# Substitutions in a minibinder against a fibronectin type-III domain

The target is a fibronectin type-III domain-containing protein from Sauria.

Target sequence: MPDFINYTPASPSAPRVVDTTMHSISLAWSKPTYDGGADLLGYVLEMKEEGSEQWYRAHTTATLRNAEFIVTGLKTNQKYQFRVAATNVNGMSEFSESSAEIEPVERIGNLKT

Starting binder: SWEEAMEEIYEEAVDVAENEEEKREFYRFYRRKREAMEAGLYDNEDDFIEEFRQQMDDLVEDIERRRQ

Structure prediction before any mutation:
């Protein structure tokens, strides 16, 4: 039965915002609850601008190895959404739900220590 | 150690900075990645460091391109 040979991973969680600056958005997500029966190889993070229908890859490499990424070079006064998929040797999962719209803004460093 | 490796990569980037704005941008990138490492957002420590190096190199190239 070919349906027992290989599976793609389950989708990751939607990316969450860890921090922003005027020009960047730092994101993290949870890896899939099920890897598809093969080790995860990485992630594909996509982004789109508010007002566009076009999703595009947020990173220069083919995939990301880790469940985090800092998207740089972003426009001020522009909102973005993000989504992420996981990969293994069998292929790519469905993308996660899209994040909320996120605007890069300078944060004042007010972290509890 | 991963701390030493990340700091070395960061210091290499800072060495090519031409002004304080660029140094601050490298520092903020490094600090965020260090916080992600401390939060355990990886499966393999060496893969995280390798990816950090590549992404810092990409940031250096982007900053150098902006100077034109």
């Amino acid at each position: 039965m070919p349906d027992f040979i290989n599976y793609t991973p389950a989708s990751p969680s939607a990316p969450r915002v860890v921090d922003t600056t005027m020009h960047s958005i730092s994101l993290a997500w949870s890896k899939p609850t099920y890897d598809g029966g093969a080790d995860l190889l990485g992630y594909v993070l996509e982004m789109k601008e508010e007002g566009s229908e076009q999703w595009y890859r947020a990173h220069t490499t083919a995939t990301l190895r880790n469940a985090e990424f800092i998207v740089t070079g972003l426009k001020t006064n522009q909102k973005y959404q993000f989504r992420v998929a996981a990969t293994n040797v069998n292929g790519m999962s469905e993308f996660s739900e899209s994040s909320a719209e996120i605007e890069p803004v300078e944060r004042i460093g007010n972290l509890k220590t | 150690s991963w701390e030493e490796a990340m700091e070395e990569i960061y210091e290499e980037a800072v060495d090519v900075a031409e002004n304080e704005e660029e140094k601050r941008e490298f520092y903020r990138f490094y600090r965020r990645k260090r916080e992600a490492m401390e939060a355990g957002l990886y499966d393999n420590e060496d893969d995280f460091i390798e990816e950090f190096r590549q992404q810092m190199d990409d940031l250096v190239e982007d900053i150098e391109r902006r100077r034109q």

All structures and outcomes described here are computed rather than measured.

## R28S/D47T

The binder's Arg28, on helix 2, rests against target Thr21 and forms a salt bridge with Glu106, while its Asp47, on helix 3, pairs with target Arg65. What happens when both become small and neutral?

The modelled interface deteriorates sharply, leaving no reliable binding pose. Losing the salt bridges is a plausible cause, though either substitution could be responsible. The starting design stays.

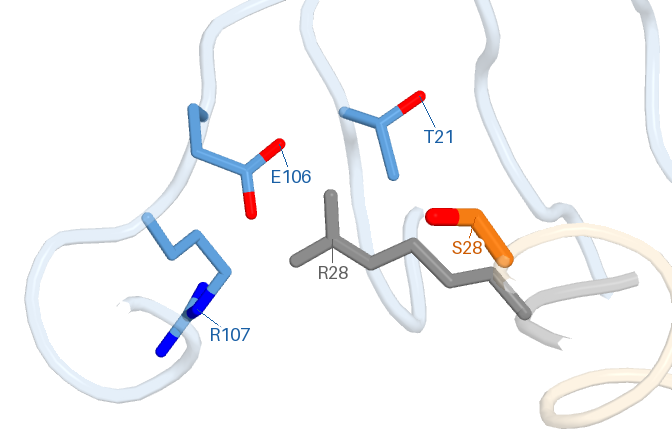
R28S near target Thr21, Glu106 and Arg107, with the old side chain gray, the new one orange and target residues blue. Here and below, any dashes link polar atoms that lie close in one sampled model; the text follows the consensus of the predictions, so the two can differ.

## K33Y

Can tyrosine replace the binder's Lys33, which lies against target Ile70 and pairs with Glu68?

This substitution is predicted to be very harmful and is dropped. The binder has no dependable placement, probably because a bulky, neutral ring cannot supply lysine's flexible reach and positive charge.

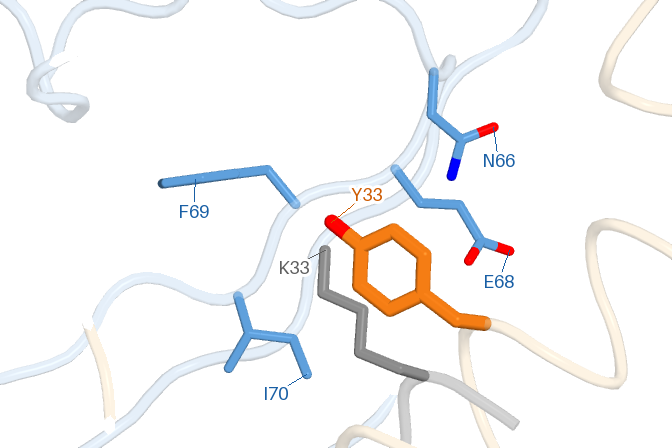
K33Y beside target Glu68 and Ile70.

## F29A/R32F

On binder helix 2, Phe29 touches target Ile70 and Thr72, while Arg32 touches target Ile70 and pairs with Asp19. What if position 29 shrinks to alanine and position 32 becomes phenylalanine?

The modelled interface improves, making this the best design so far. Ala29 only grazes target Ile70, but Phe32 lies against target Val18, Ser26, Leu27, Glu68 and Ile70. Binder Gln55 also gains a hydrogen bond to the target's Ile70 backbone. A ring may cover these strands better from position 32, though the two substitutions share the credit.

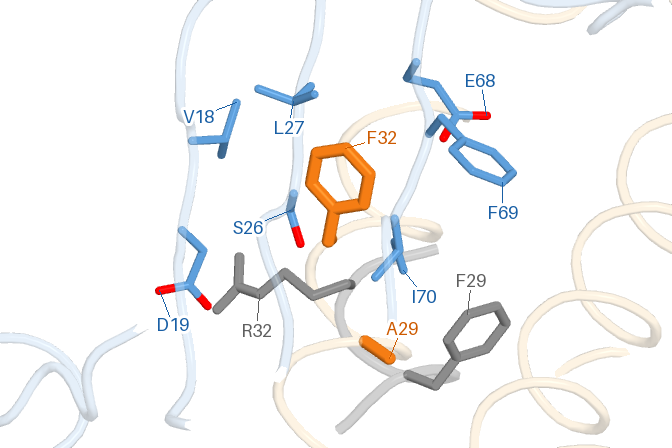
F29A/R32F with target Val18, Asp19, Ser26, Glu68 and Ile70.

## D58L

Binder Asp58, on helix 3, now only brushes target Thr72. How does leucine fare there?

It is predicted to be helpful and is kept. Leucine makes the same faint contact, so the benefit may come from removing a charge that is costly to shield from water.

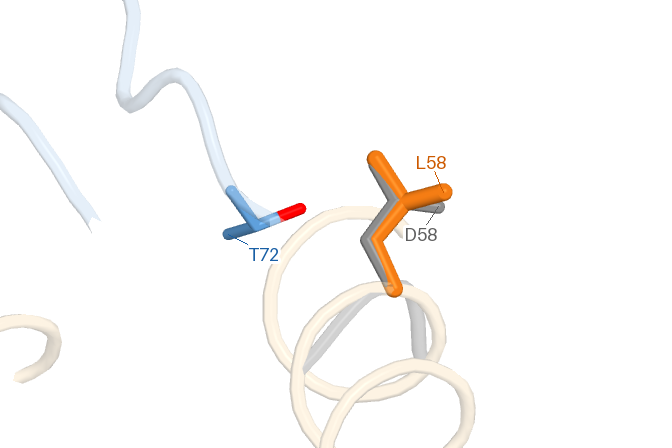
D58L beside target Thr72.

## R24K/R28D

Binder Arg24 pairs with target Glu106. Binder Arg28 pairs with target Asp19, touches Thr21 and hydrogen-bonds to the Arg107 backbone. What follows from lysine at 24 and aspartate at 28?

The pair is predicted to be very harmful and is discarded. No trustworthy pose emerges. Repulsion between Asp28 and the target's nearby acids is a likely cause, although Lys24 may contribute.

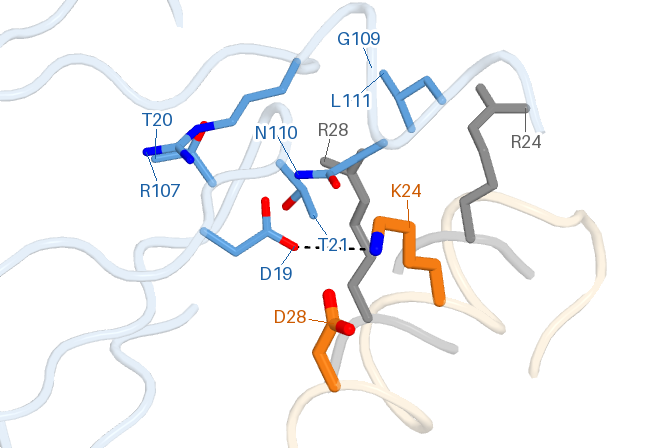
R24K/R28D with target Asp19, Thr21 and Arg107.

## F32Y/L59Y

Binder Phe32 covers the patch around target Val18 and Ile70, while binder Leu59 skims target Thr72. Does tyrosine suit both positions?

The modelled interface deteriorates severely, and neither substitution is kept. The binder cannot be placed with confidence. An added hydroxyl may be awkward in the patch, but its effect cannot be separated from that of Tyr59.

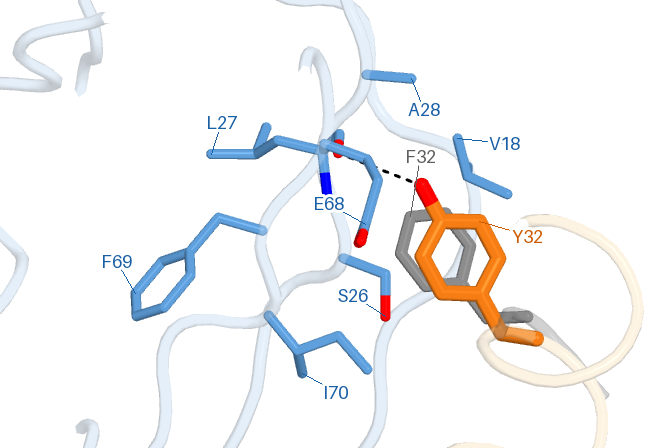
F32Y among target Val18, Ser26, Leu27 and Ile70.

## N19S/E22Q

Neither Asn19, in a binder loop, nor Glu22, on helix 2, keeps contact with the target. Do serine and glutamine make a difference?

Together they are predicted to be helpful, and both join the best design so far. Neither new residue engages the target steadily, so contacts do not explain the gain.

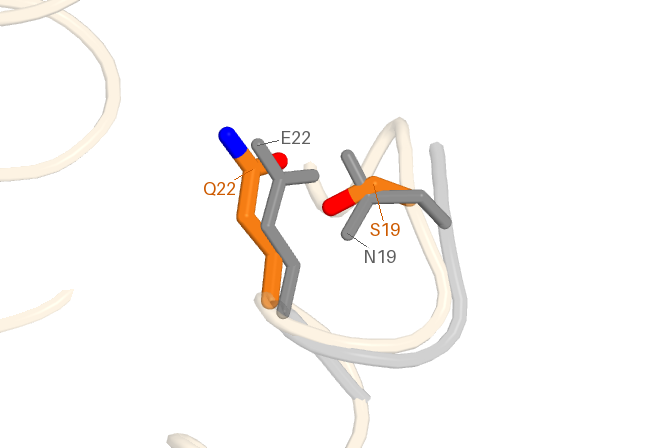
N19S/E22Q, with no target residue close enough to draw.

## I63V/E64R

Ile63 and Glu64, on binder helix 3, also lack lasting target contacts. What comes of shortening one and reversing the other's charge?

This step is predicted to be very harmful and is set aside. The new residues still make no steady contact, but binder Tyr42 loses its hold on target Asn66 and Glu68 as other contacts form. The effect appears indirect.

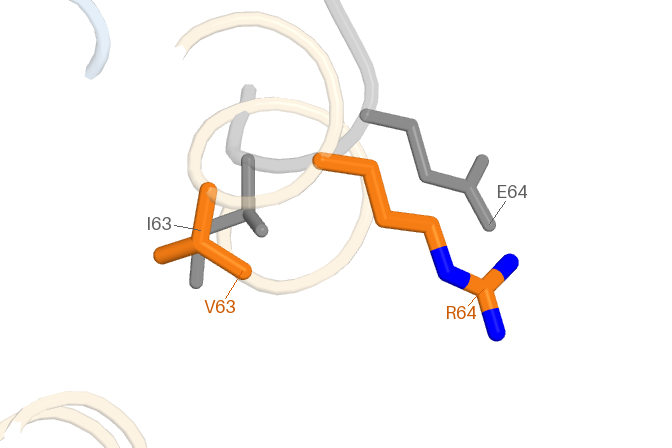
I63V/E64R, with no target residue within drawing range.

## L41V

Leu41, in a binder loop, lightly touches target Asn66 and Glu68. Will the shorter valine serve?

The modelled interface deteriorates, so leucine stays. Valine makes similar light contacts, but its neighbour Tyr42 loses its packing and its hydrogen bond to target Glu68. Branching close to the backbone may reshape the loop.

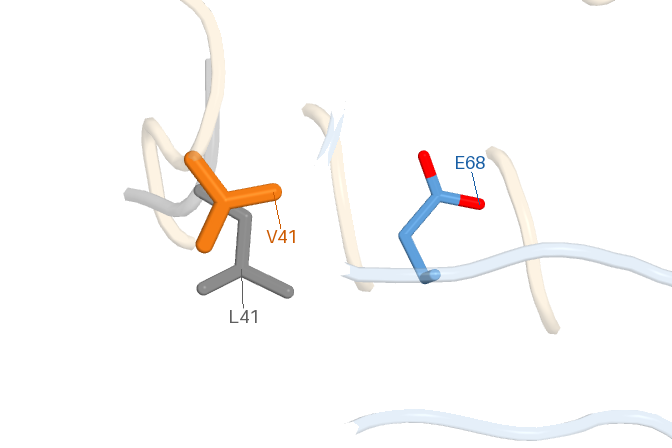
L41V beside target Glu68.

## D15A/D47N

Binder Asp15, on helix 1, has no stable target contact, and binder Asp47 now only grazes target Arg65. What does removing both charges do?

It is predicted to be very harmful, and the pair is dropped. Asn47 hydrogen-bonds to target Arg65, yet binder Tyr42 again loses target Asn66 and Glu68. A local gain may be outweighed by losses elsewhere.

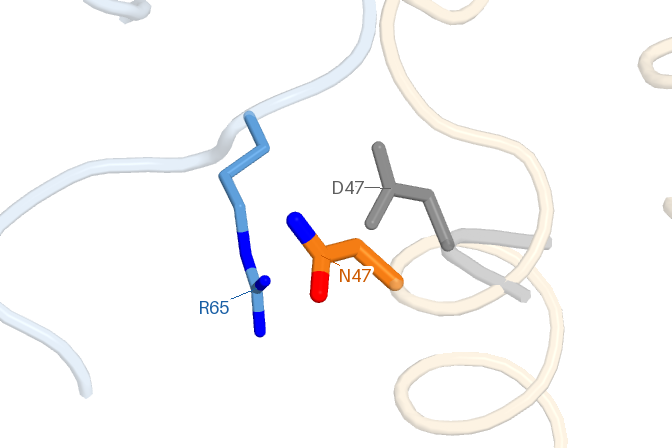
D47N beside target Arg65.

## F32Y/E50D

Binder Phe32 rests on target Val18, Ser26, Glu68 and Ile70, and binder Glu50 pairs with target Arg65. How do an added hydroxyl and a shorter acid fare?

The modelled interface deteriorates greatly, and neither is adopted. Tyr32 hydrogen-bonds to the target's Leu27 backbone but leaves Ser26, while Asp50 loses the salt bridge. Either change could account for the decline.

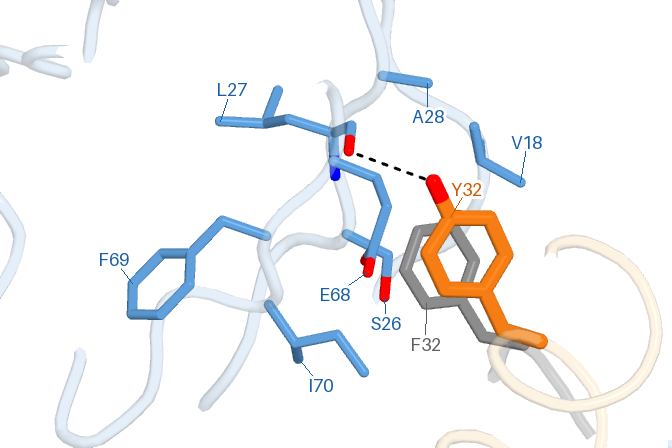
F32Y with target Val18, Ser26, Leu27 and Glu68.

## F32R/D47N

The binder's Phe32 spans the target's strands, and its Asp47 just reaches target Arg65. What if arginine returns at 32, with asparagine at 47?

The combination is predicted to be harmful and is not kept. Arg32 retains only target Val18 and Ile70, while Asn47 skims target Arg65 and Asn66. Reduced coverage of the strands is a plausible reason.

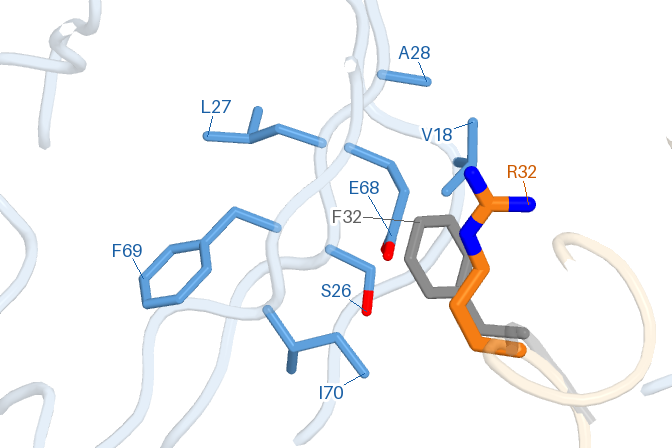
F32R among target Val18, Ser26, Glu68 and Ile70.

## A29F/F32R

Binder Ala29 brushes target Ile70, beside the patch that Phe32 covers. How do the original residues perform in the best design so far?

The modelled interface deteriorates sharply, so Ala29 and Phe32 stay. The restored residues recover their original contacts, including the salt bridge to target Asp19, but the pose shifts and binder Tyr42 loses its hydrogen bond. This again suggests that the ring is better placed at 32.

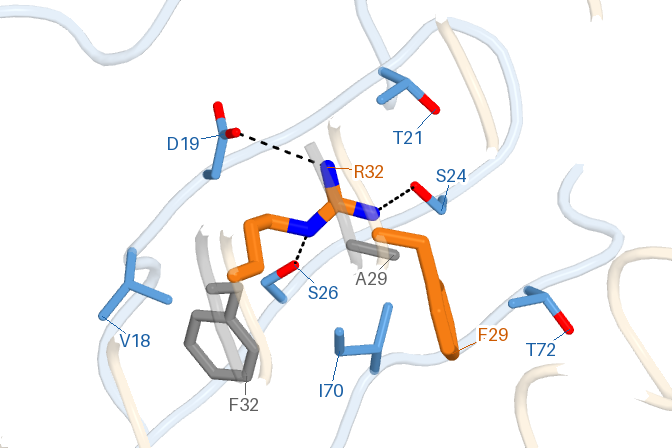
A29F/F32R with target Asp19, Ile70 and Thr72.

## F32R/E51A

Binder Glu51 pairs with target Arg65 but sits near the like-charged target Glu68, which binder Phe32 also touches. What results from alanine at 51 and arginine at 32?

The step is predicted to be very harmful and is discarded. Arg32 pairs with target Asp19 and touches Val18, Ser26 and Ile70, while Ala51 makes no steady contact. The new salt bridge apparently cannot offset the combined loss of the ring and Glu51's pairing.

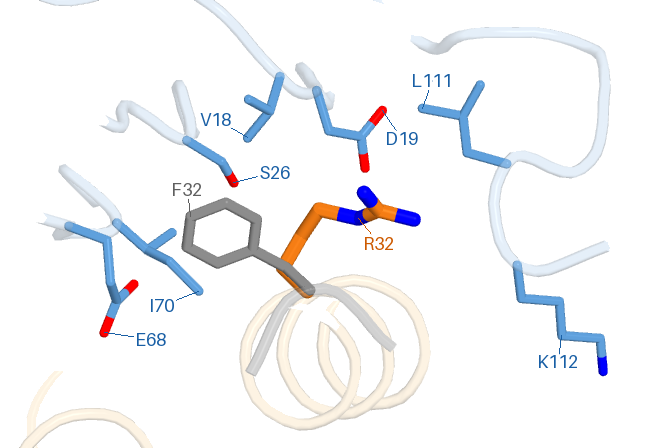
F32R near target Val18, Asp19, Ser26 and Ile70.

## Y30R/D47N

Binder Tyr30, on helix 2, has no lasting target contact, and binder Asp47 makes only a faint one with target Arg65. What do arginine and asparagine bring?

The modelled interface improves greatly, and both are carried forward. Asn47 rests against target Arg65 and hydrogen-bonds to Asn66. Although Arg30 makes no steady contact, binder Arg31 and Asp43 gain salt bridges with target Asp19 and Arg65 respectively, and the binder's Leu41 backbone hydrogen-bonds to target Asn66. Since D47N also appears in two harmful pairs, the benefit probably depends on Arg30 or on the combination.

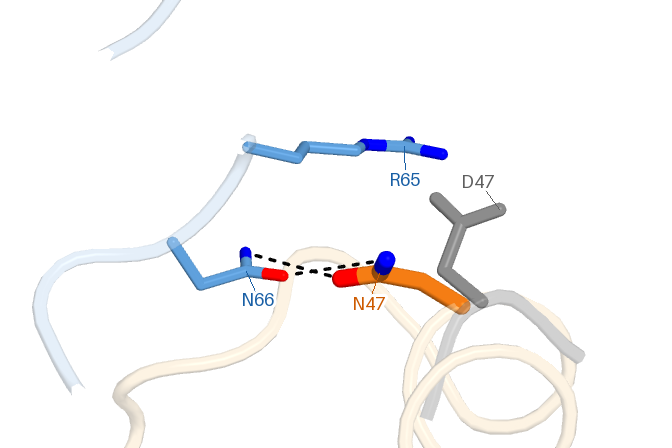
D47N with target Arg65 and Asn66.

## N47I/L59K

Binder Asn47 engages target Arg65 and Asn66, while binder Leu59 grazes target Thr72. Can isoleucine and lysine take their places?

They are predicted to be very harmful and are dropped. Both make only glancing contacts, and the salt bridges from binder Arg31 and Asp43 disappear. Isoleucine's side chain cannot hydrogen-bond, which may explain part of the loss.

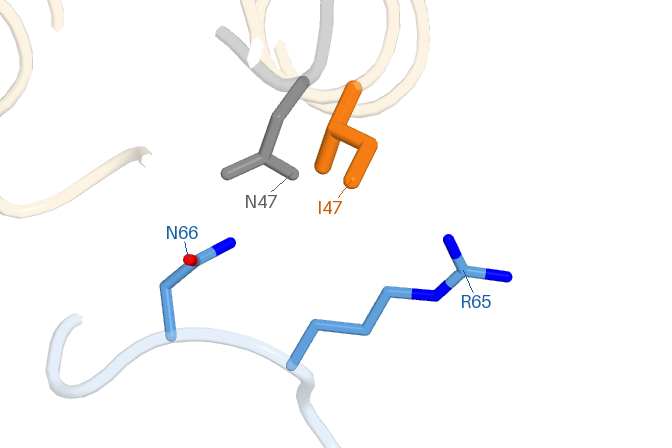
N47I beside target Arg65 and Asn66.

## E51Q/D62E

Binder Glu51 now skims target Arg65 and Asn66, while binder Asp62 touches target Thr72 and hydrogen-bonds to the Gly73 backbone. Do two conservative substitutions matter?

The modelled interface deteriorates, and neither is retained. Gln51 keeps the faint contacts, whereas Glu62 touches target Gly73 without the hydrogen bond. The shorter acid may fit that backbone better.

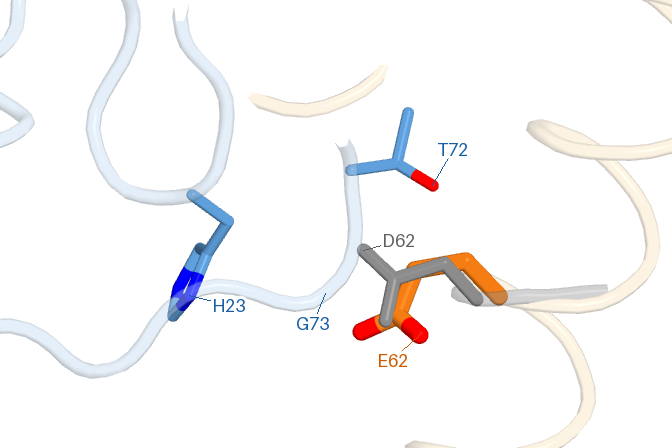
D62E near target His23, Thr72 and Gly73.

## F32D

What happens when aspartate replaces binder Phe32, which lies on target Val18, Ser26, Leu27, Glu68 and Ile70?

The substitution is predicted to be harmful, so phenylalanine stays. Asp32 hydrogen-bonds to target Ser26 but gives up the broad packing and brings negative charge near target Asp19. Both effects probably count against it.

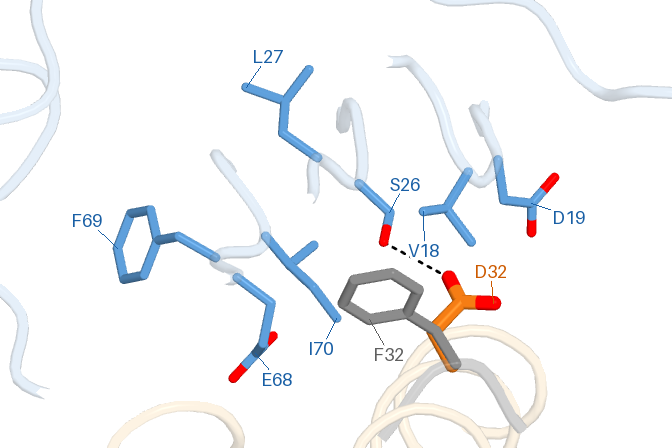
F32D among target Val18, Asp19, Ser26 and Ile70.

## The resulting design and what the target wants

The best design overall carries N19S/E22Q/F29A/Y30R/R32F/D47N/D58L, and its confidently modelled interface is greatly improved over the start.

Final binder: SWEEAMEEIYEEAVDVAESEEQKREFYRARRFKREAMEAGLYDNEDNFIEEFRQQMDLLVEDIERRRQ

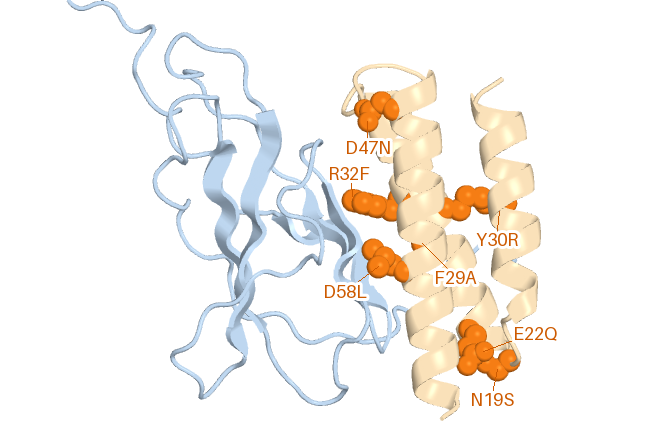
The final complex, with the target pale blue, the binder pale orange and side chains that differ from the start as orange spheres.

The predictions favor phenylalanine at binder position 32, covering the strands around target Val18 and Ile70, together with a small residue at 29. They also favor positive side chains along helix 2: Arg24 for target Glu106, Arg28 and Arg31 for target Asp19, and Lys33 for target Glu68.

Around target Arg65, Asn66 and Glu68, the preferred binder keeps Leu41, Tyr42 and Asp43 in its loop and a polar Asn47, accompanied by Arg30. Along helix 3, Gln55 and Asp62 hydrogen-bond to the target's backbone, and hydrophobic Leu58 ends up against target Phe69.

The predictions disfavor aspartate at 32, tyrosine at 33 and valine at 41. On the less direct evidence of paired substitutions, they also argue against removing Arg28 or placing arginine or tyrosine at 32.